Fitting a nanobody to an Acinetobacter DUF3077 protein

How can one binder suit a helical surface where acidic and basic side chains lie beside aromatic rings and leucines? Charged groups need water or polar partners, while oily groups favor burial. This site on a DUF3077 domain-containing protein from Acinetobacter presents both kinds to a nanobody.

Target sequence: MSIKELEIKKIDVGLAPSAIAQDIFTKAVSPVMGILKQEGGDAVKEFSFCAMWLAMGLYVNNLSTKDAEKALNHATTNIIIQLKKLRGEV

Starting nanobody: QVQLVESGGGLVQAGGSLRLSCAASGSKEVVLLAGWYRQAPGKQRELVATIYIDGNTDYADSVKGRFTISRDNAKNTVYLQMNSLKPEDTAVYYCRHVTLRNFNLLEYWGQGTQVTVSS

Predicted structure:
């Protein structure tokens, strides 16, 4: 089995938590997405789909079910608003 | 734990059809996506088709228009309808599930079913 490897630049964990999340996306996630794009659009789709489920689970795991529902409903509403603006649908 | 059992493989002449089935048993886990991979002798395992929980599908370029993935949630079974089969479709076909359990991704594979397409 041959292993594809990616060297990930060091993550700066001294940043504010939101900036750490961005730093990880810039240094690890975006380069991985570039590699997957060379393999085809289906690889990018599967990765991003699965990453979405993991990220949702991470955020809600320590919330009450009521707070989790509220947070996810707010997030989905606002993501769609942003998507419509980007696409000129509003 | 989930177990996947493939069936429906066999020997078929070029131009023929086969329908593969992948039955899931064991604990009921949320299936985020399921799919079929194939591996011919001396080659790497390759993705053939995927079906997502929302019904969206993807196909390898080599099978588009000839193969159709579908599922029956009541039977916990995923199907691959293979039409216009070619000798190059000869491979062991593996079923794969990716599930969500306790906010973690779990991956399950079947043991595979042989498809042989003769000219």
């Amino acid at each position: 089995m041959s292993i594809k490897e990616l060297e990930i630049k060091k993550i700066d964990v001294g940043l504010a938590p939101s900036a750490i999340a961005q730093d990880i996306f810039t240094k690890a996630v975006s380069p991985v997405m570039g590699i997957l794009k060379q393999e085809g659009g289906d690889a990018v789709k599967e990765f991003s789909f699965c990453a979405m489920w993991l990220a949702m689970g991470l955020y809600v795991n320590n919330l009450s079910t009521k707070d989790a529902e509220k947070a996810l409903n707010h997030a989905t509403t606002n993501i769609i608003i942003q998507l419509k603006k980007l696409r000129g649908e509003v | 734990q989930v177990q996947l059992v493939e069936s429906g493989g066999g020997l078929v002449q070029a131009g023929g059809s086969l329908r593969l089935s992948c039955a899931a048993s064991g604990s009921k886990e949320v299936v985020l996506l399921a799919g079929w991979y194939r591996q011919a002798p001396g080659k790497q395992r390759e993705l053939v088709a995927t079906i997502y929980i929302d019904g969206n599908t993807d196909y390898a370029d080599s099978v588009k228009g000839r193969f159709t993935i579908s599922r029956d949630n009541a039977k916990n079974t995923v199907y691959l309808q293979m039409n216009s089969l070619k000798p190059e479709d000869t491979a062991v076909y593996y079923c794969r599930h990716v599930t969500l359990r306790n906010f973690n991704l779990l991956e399950y594979w079947g043991q595979g079913t042989q498809v042989t397409v003769s000219s």

Every structure and outcome here comes from computational prediction, not measurement. Residues are numbered sequentially along each chain, without an antibody numbering scheme.

At the start, the binder's Y52, N56, D58 and R96 face the target's charged patch of D42, K45 and E46. The binder's L32, L100, F103 and L105 cover a largely nonpolar stretch around target W53 and L54. Each candidate alters the working design, the best so far, in its binding loops, CDR1, CDR2 and CDR3.

Problem 1. What happens with L to M at position 32 in CDR1 and F to V at position 103 in CDR3? Solution: The candidate ranks far lower, and the starting design stays. Binder L32 rests on target W53, and F103 on target G57, V60 and N61. The altered nanobody cannot be placed reliably, so its contacts are unknown and neither swap can be singled out.

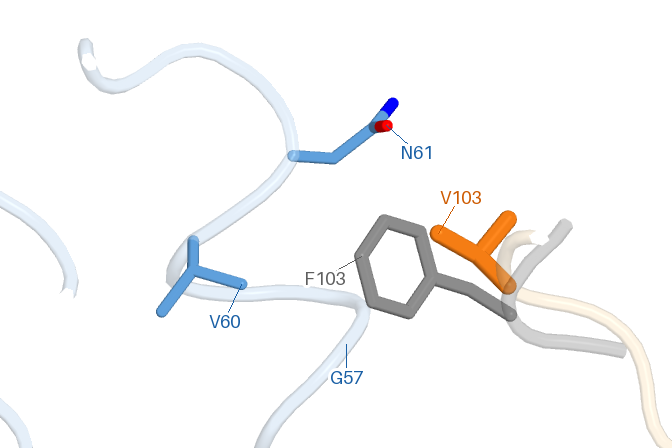
F to V at position 103, overlaid on the earlier pose, with the old side chain gray, the new orange and target G57, V60 and N61 blue. Dashes in these pictures mark polar contacts in a single prediction; a bond that most other predictions lack is treated as absent in the text.

Problem 2. What about R to Y at position 96 with F to T at position 103, both in CDR3? Solution: Computed binding goes down sharply, and neither swap is kept. No dependable pose emerges. Tyrosine cannot reproduce the salt bridge from binder R96 to target E46, and threonine is smaller and more polar than phenylalanine, so either could contribute.

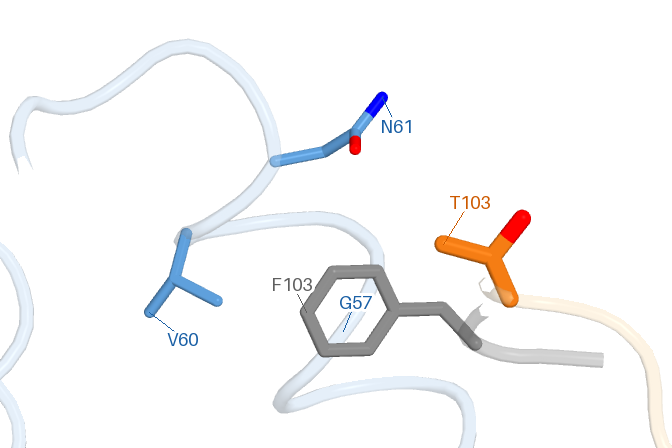
F to T at position 103, overlaid on the earlier pose beside target G57, V60 and N61.

Problem 3. How does CDR2 respond to Y to E at position 52 and N to G at position 56? Solution: Predicted affinity is much lower, so the pair is dropped. Binder Y52 lies against target K45, E46 and F49, while N56 hydrogen-bonds to that lysine. The new arrangement is uncertain, but losing both side chains and adding an acid near target E46 are plausible costs.

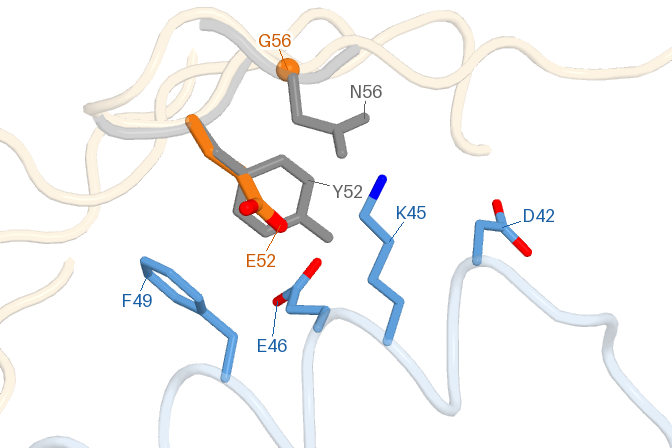
Y to E at position 52 and N to G at position 56, overlaid on the earlier pose with target D42, K45, E46 and F49.

Problem 4. What does L to Y at position 100 in CDR3 do? Solution: Predicted binding is improved, and this becomes the working design. Like leucine, tyrosine touches target W53, but it adds a hydrogen bond to that residue's backbone. Its broad ring may also suit the tryptophan. The gain comes although binder L47 loses contact with target D42, and binder F103 with target V60.

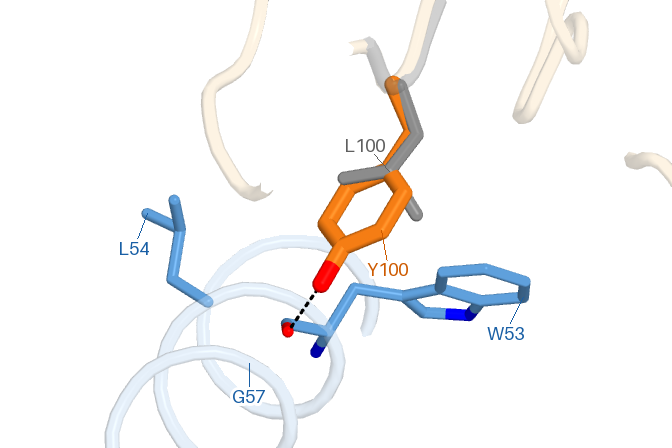
L to Y at position 100, with target W53, L54 and G57.

Problem 5. Within CDR3, what follows from Y to F at position 100 and F to G at position 103? Solution: This candidate ranks far lower and is set aside. One swap removes the hydroxyl that bonds to target W53, the other the ring that meets target G57 and N61. Glycine may also loosen the loop, though there is no trustworthy pose to check.

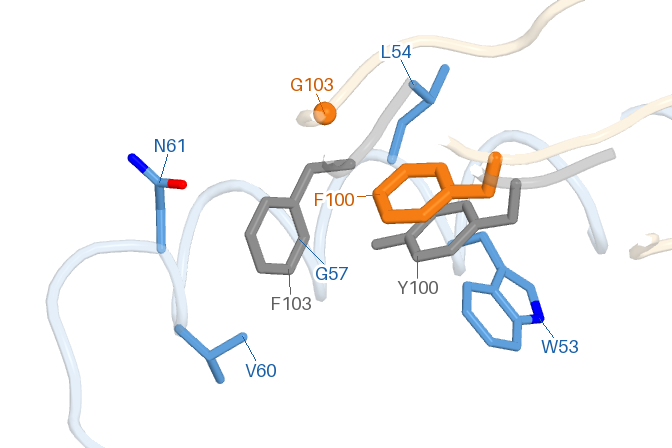
Y to F at position 100 and F to G at position 103, with target W53, L54, G57, V60 and N61.

Problem 6. What is the effect of D to N at position 58 in CDR2? Solution: Predicted binding is essentially unchanged, and D58 stays. Asparagine still touches target D42, giving up a salt bridge to target K45 but also removing a like charge near D42. These effects may offset each other. Meanwhile, binder Y52 gains a hydrogen bond to target D42, and Y100 loses its bond to target W53.

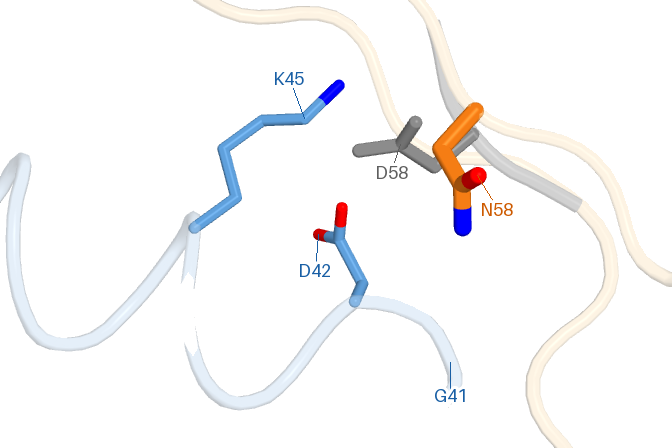
D to N at position 58, with target G41, D42 and K45.

Problem 7. Where does L to F at position 32 in CDR1, with F to L at position 103 in CDR3, leave the nanobody? Solution: Computed binding goes down steeply, and the working design stands. Both positions remain hydrophobic, so shape may matter, either against target W53 or against target G57 and N61. Without a reliable placement, the cause stays open.

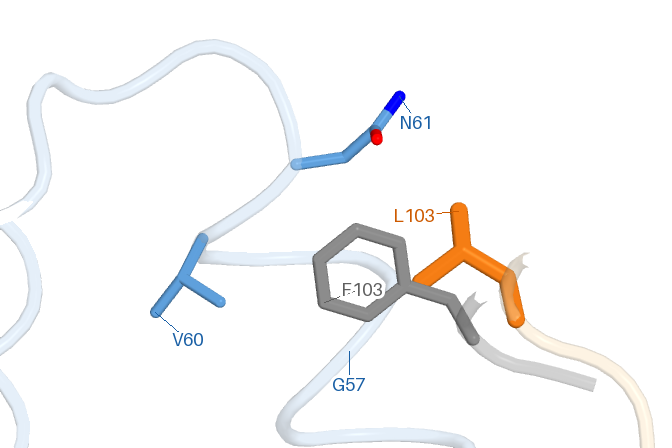
F to L at position 103, with target G57, V60 and N61.

Problem 8. How does L to I at position 105 in CDR3 fare? Solution: It ranks about the same, and leucine is retained. Either isomer covers target C50 and L54, suggesting some tolerance in nonpolar shape. Binder Y100 again loses its hydrogen bond to target W53 at no evident cost, so that bond may not be the tyrosine's main contribution.

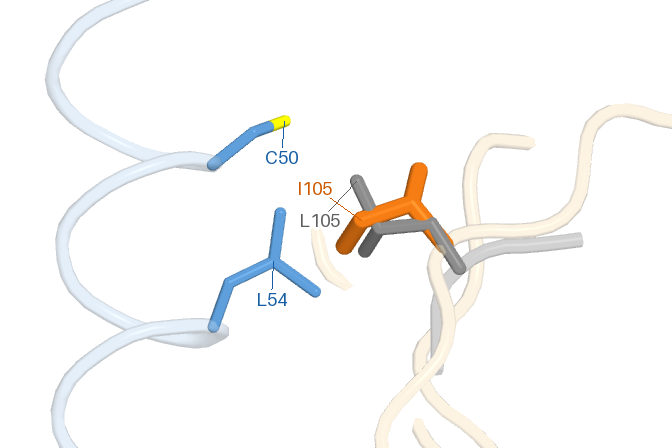
L to I at position 105, with target C50 and L54.

Problem 9. What comes of L to F at position 32 in CDR1 and Y to F at position 52 in CDR2? Solution: Predicted binding is greatly reduced, and both are discarded. A bulkier residue 32 might crowd target W53, while residue 52 loses the hydroxyl that probably supplies its hydrogen bond to the backbone of target E46. No credible pose is available to distinguish these ideas.

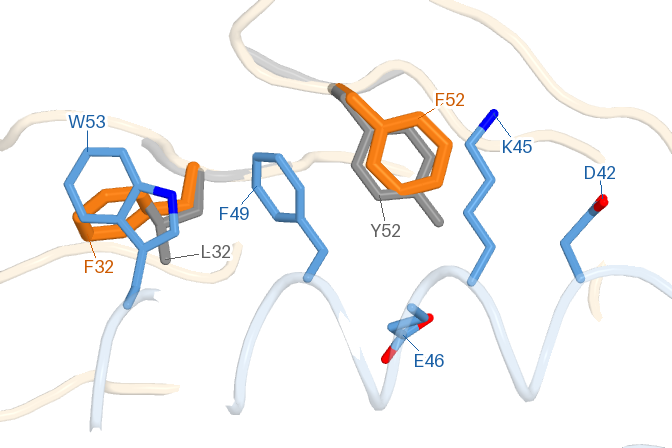
Y to F at position 52 and L to F at position 32, overlaid on the earlier pose with target D42, K45, E46, F49 and W53.

Problem 10. What about N to S at position 56 in CDR2 with F to V at position 103 in CDR3? Solution: The candidate ranks higher, and both swaps enter the working design. Serine preserves the hydrogen bond to target K45. Valine keeps target G57 and trades N61 for the target's L54 and L58, plausibly better company for an aliphatic group. Binder I53 now reaches target W53, and Y100 reaches target L54 while losing its hydrogen bond. Neither swap earns sole credit, but the same valine appears in candidate 1, so its context evidently matters.

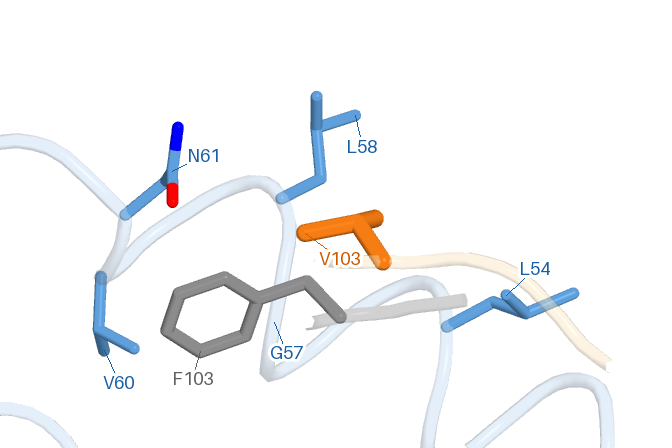
F to V at position 103, with target L54, G57, L58, V60 and N61.

Problem 11. What results from L to F at position 32 in CDR1 and D to S at position 58 in CDR2? Solution: Predicted affinity is far lower, so nothing carries forward. Serine touches target D42 but lacks the salt bridge to target K45. Phenylalanine still meets target W53, yet binder V30, I53 and Y100 all lose that contact. Since candidate 6 tolerates losing the bridge, crowding at the tryptophan seems the likelier cause, though it is not isolated.

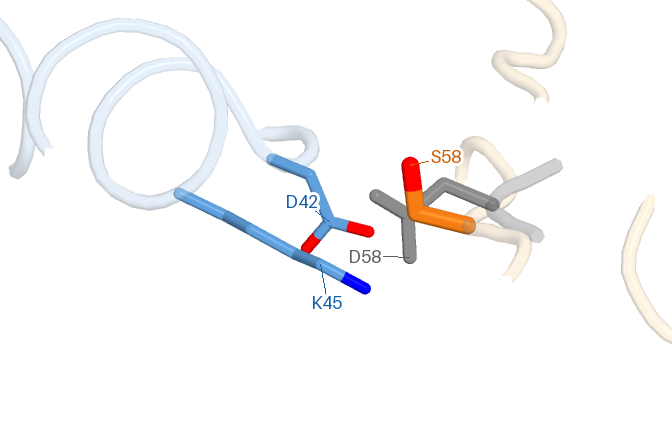
D to S at position 58, with target D42 and K45.

Problem 12. How does CDR3 respond to T to V at position 99 and Y to L at position 100? Solution: The pair ranks much lower and is dropped. Binder T99 has no consistent target partner, whereas Y100 spans target W53 and L54. Losing the ring is a reasonable suspect given candidate 4, but the new pose is unresolved and valine could also disturb the loop.

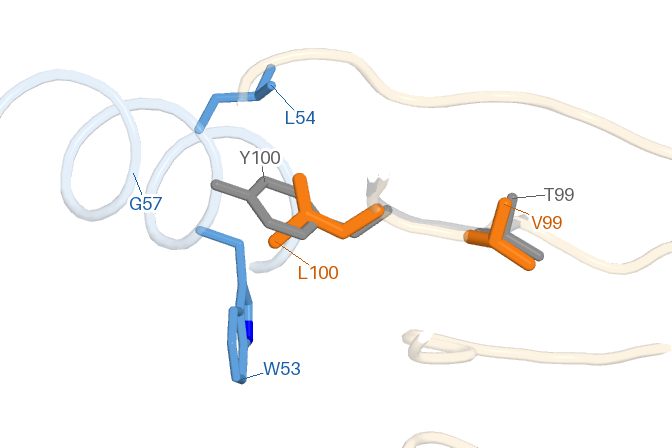
Y to L at position 100 and T to V at position 99, with target W53, L54 and G57.

Problem 13. What does E to D at position 29 in CDR1 do? Solution: Computed binding holds about level, and E29 remains. Neither acid makes lasting contact with the target, which may explain why shortening the side chain matters so little.

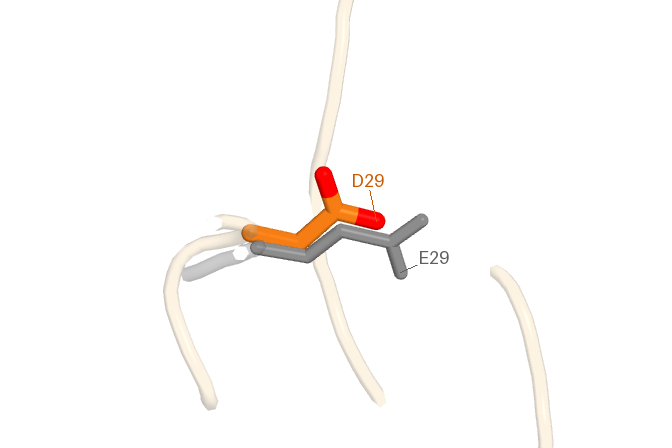
E to D at position 29, with no target residue near enough to draw.

Problem 14. And Y to A at position 52 in CDR2? Solution: Predicted binding is sharply reduced, so tyrosine stays. Its side chain covers target K45, E46 and F49, with a hydrogen bond to the E46 backbone. The alanine version finds no convincing placement. This lone swap shows that the predictions depend on binder Y52, probably because a methyl group cannot replace those interactions.

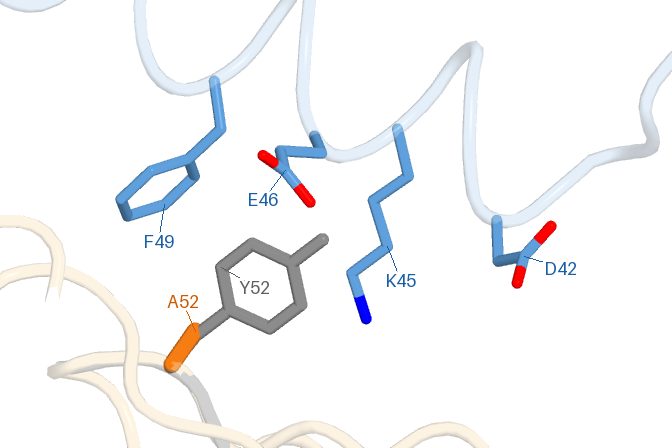
Y to A at position 52, overlaid on the earlier pose with target D42, K45, E46 and F49.

Problem 15. What follows from R to E at position 96 in CDR3? Solution: Computed binding goes down a long way, and arginine is kept. Its salt bridge with target E46 gives way to two neighboring negative charges, which presumably repel. Binder Y52 and S56 also lose their hydrogen bonds, and V30 leaves target W53.

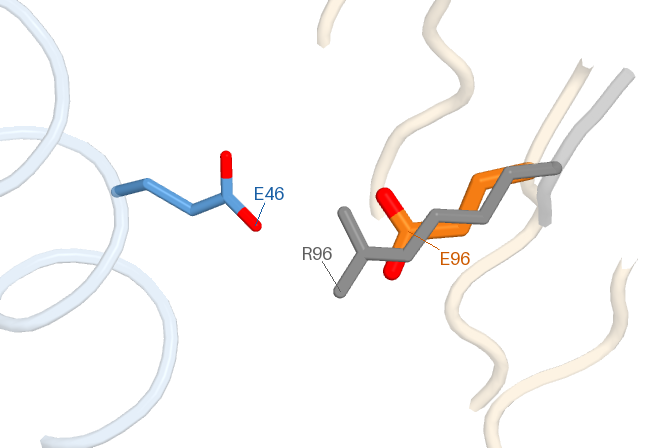
R to E at position 96, with target E46.

Problem 16. What happens with N to Q at position 104 and L to N at position 106, both in CDR3? Solution: Predicted affinity is higher, and the pair joins the working design. Binder residue 104 only grazes target L54 before and after, and residue 106 has no stable target contact in either form. The contacts do not explain this gain.

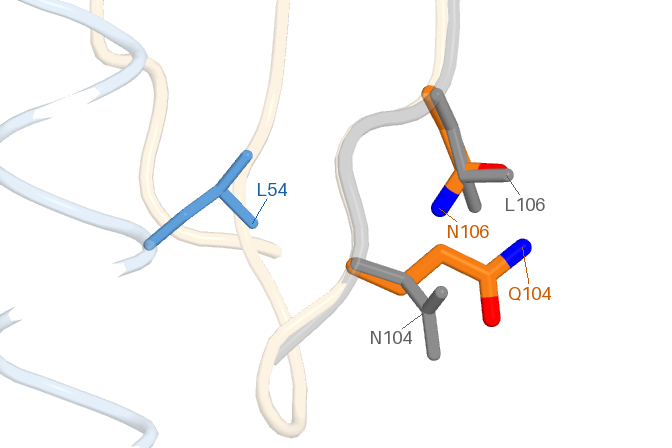
N to Q at position 104 and L to N at position 106, with target L54.

Problem 17. How does D to N at position 58 in CDR2 fare in this background? Solution: It ranks about level, so aspartate stays. Contact with target D42 persists, the salt bridge to target K45 disappears, and binder Y52 gains packing and a hydrogen bond with D42, perhaps in compensation.

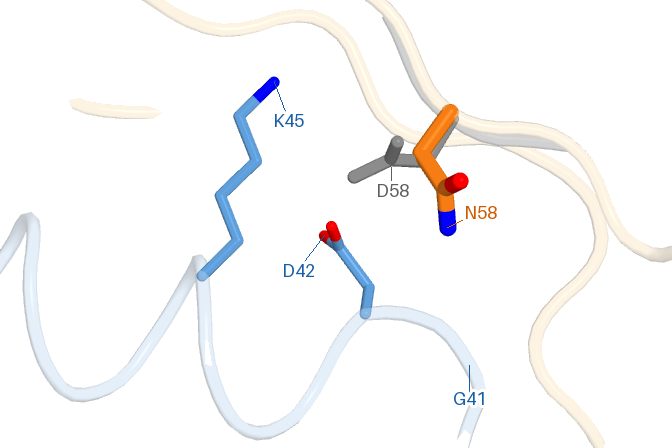
D to N at position 58, beside target G41, D42 and K45.

The best design is candidate 16, carrying S56, Y100, V103, Q104 and N106. It ranks far higher than the start, and its interface is predicted with moderate confidence.

Final sequence: QVQLVESGGGLVQAGGSLRLSCAASGSKEVVLLAGWYRQAPGKQRELVATIYIDGSTDYADSVKGRFTISRDNAKNTVYLQMNSLKPEDTAVYYCRHVTYRNVQLNEYWGQGTQVTVSS

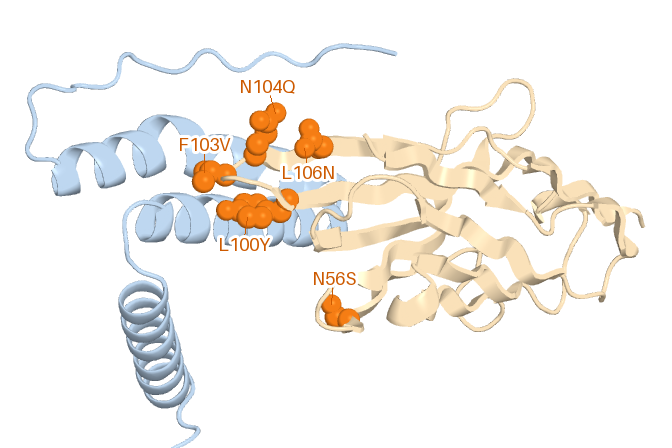
The final complex, with the target pale blue, the binder pale orange and side chains that differ from the start as orange spheres.

So what does this target want from a binder? At the charged patch, the predictions favor tyrosine at binder position 52, lying across target K45, E46 and F49, and a positive arginine at 96 opposite target E46. A small polar residue at 56 reaches target K45, while 58 accepts aspartate or asparagine.

Along the nonpolar stretch, they favor surrounding target W53 with binder V30, L32, I53 and Y100. Valine at 103, favored together with serine at 56, sits against target G57 and L58, and leucine or isoleucine at 105 covers target C50 and L54. Binder Q104 and N106 help as a pair for no clear reason.

The predictions argue against an acid at binder position 96 and against stripping the ring from 52. They also suggest caution with methionine or phenylalanine at 32: every candidate carrying one ranks far lower, although each includes a second swap.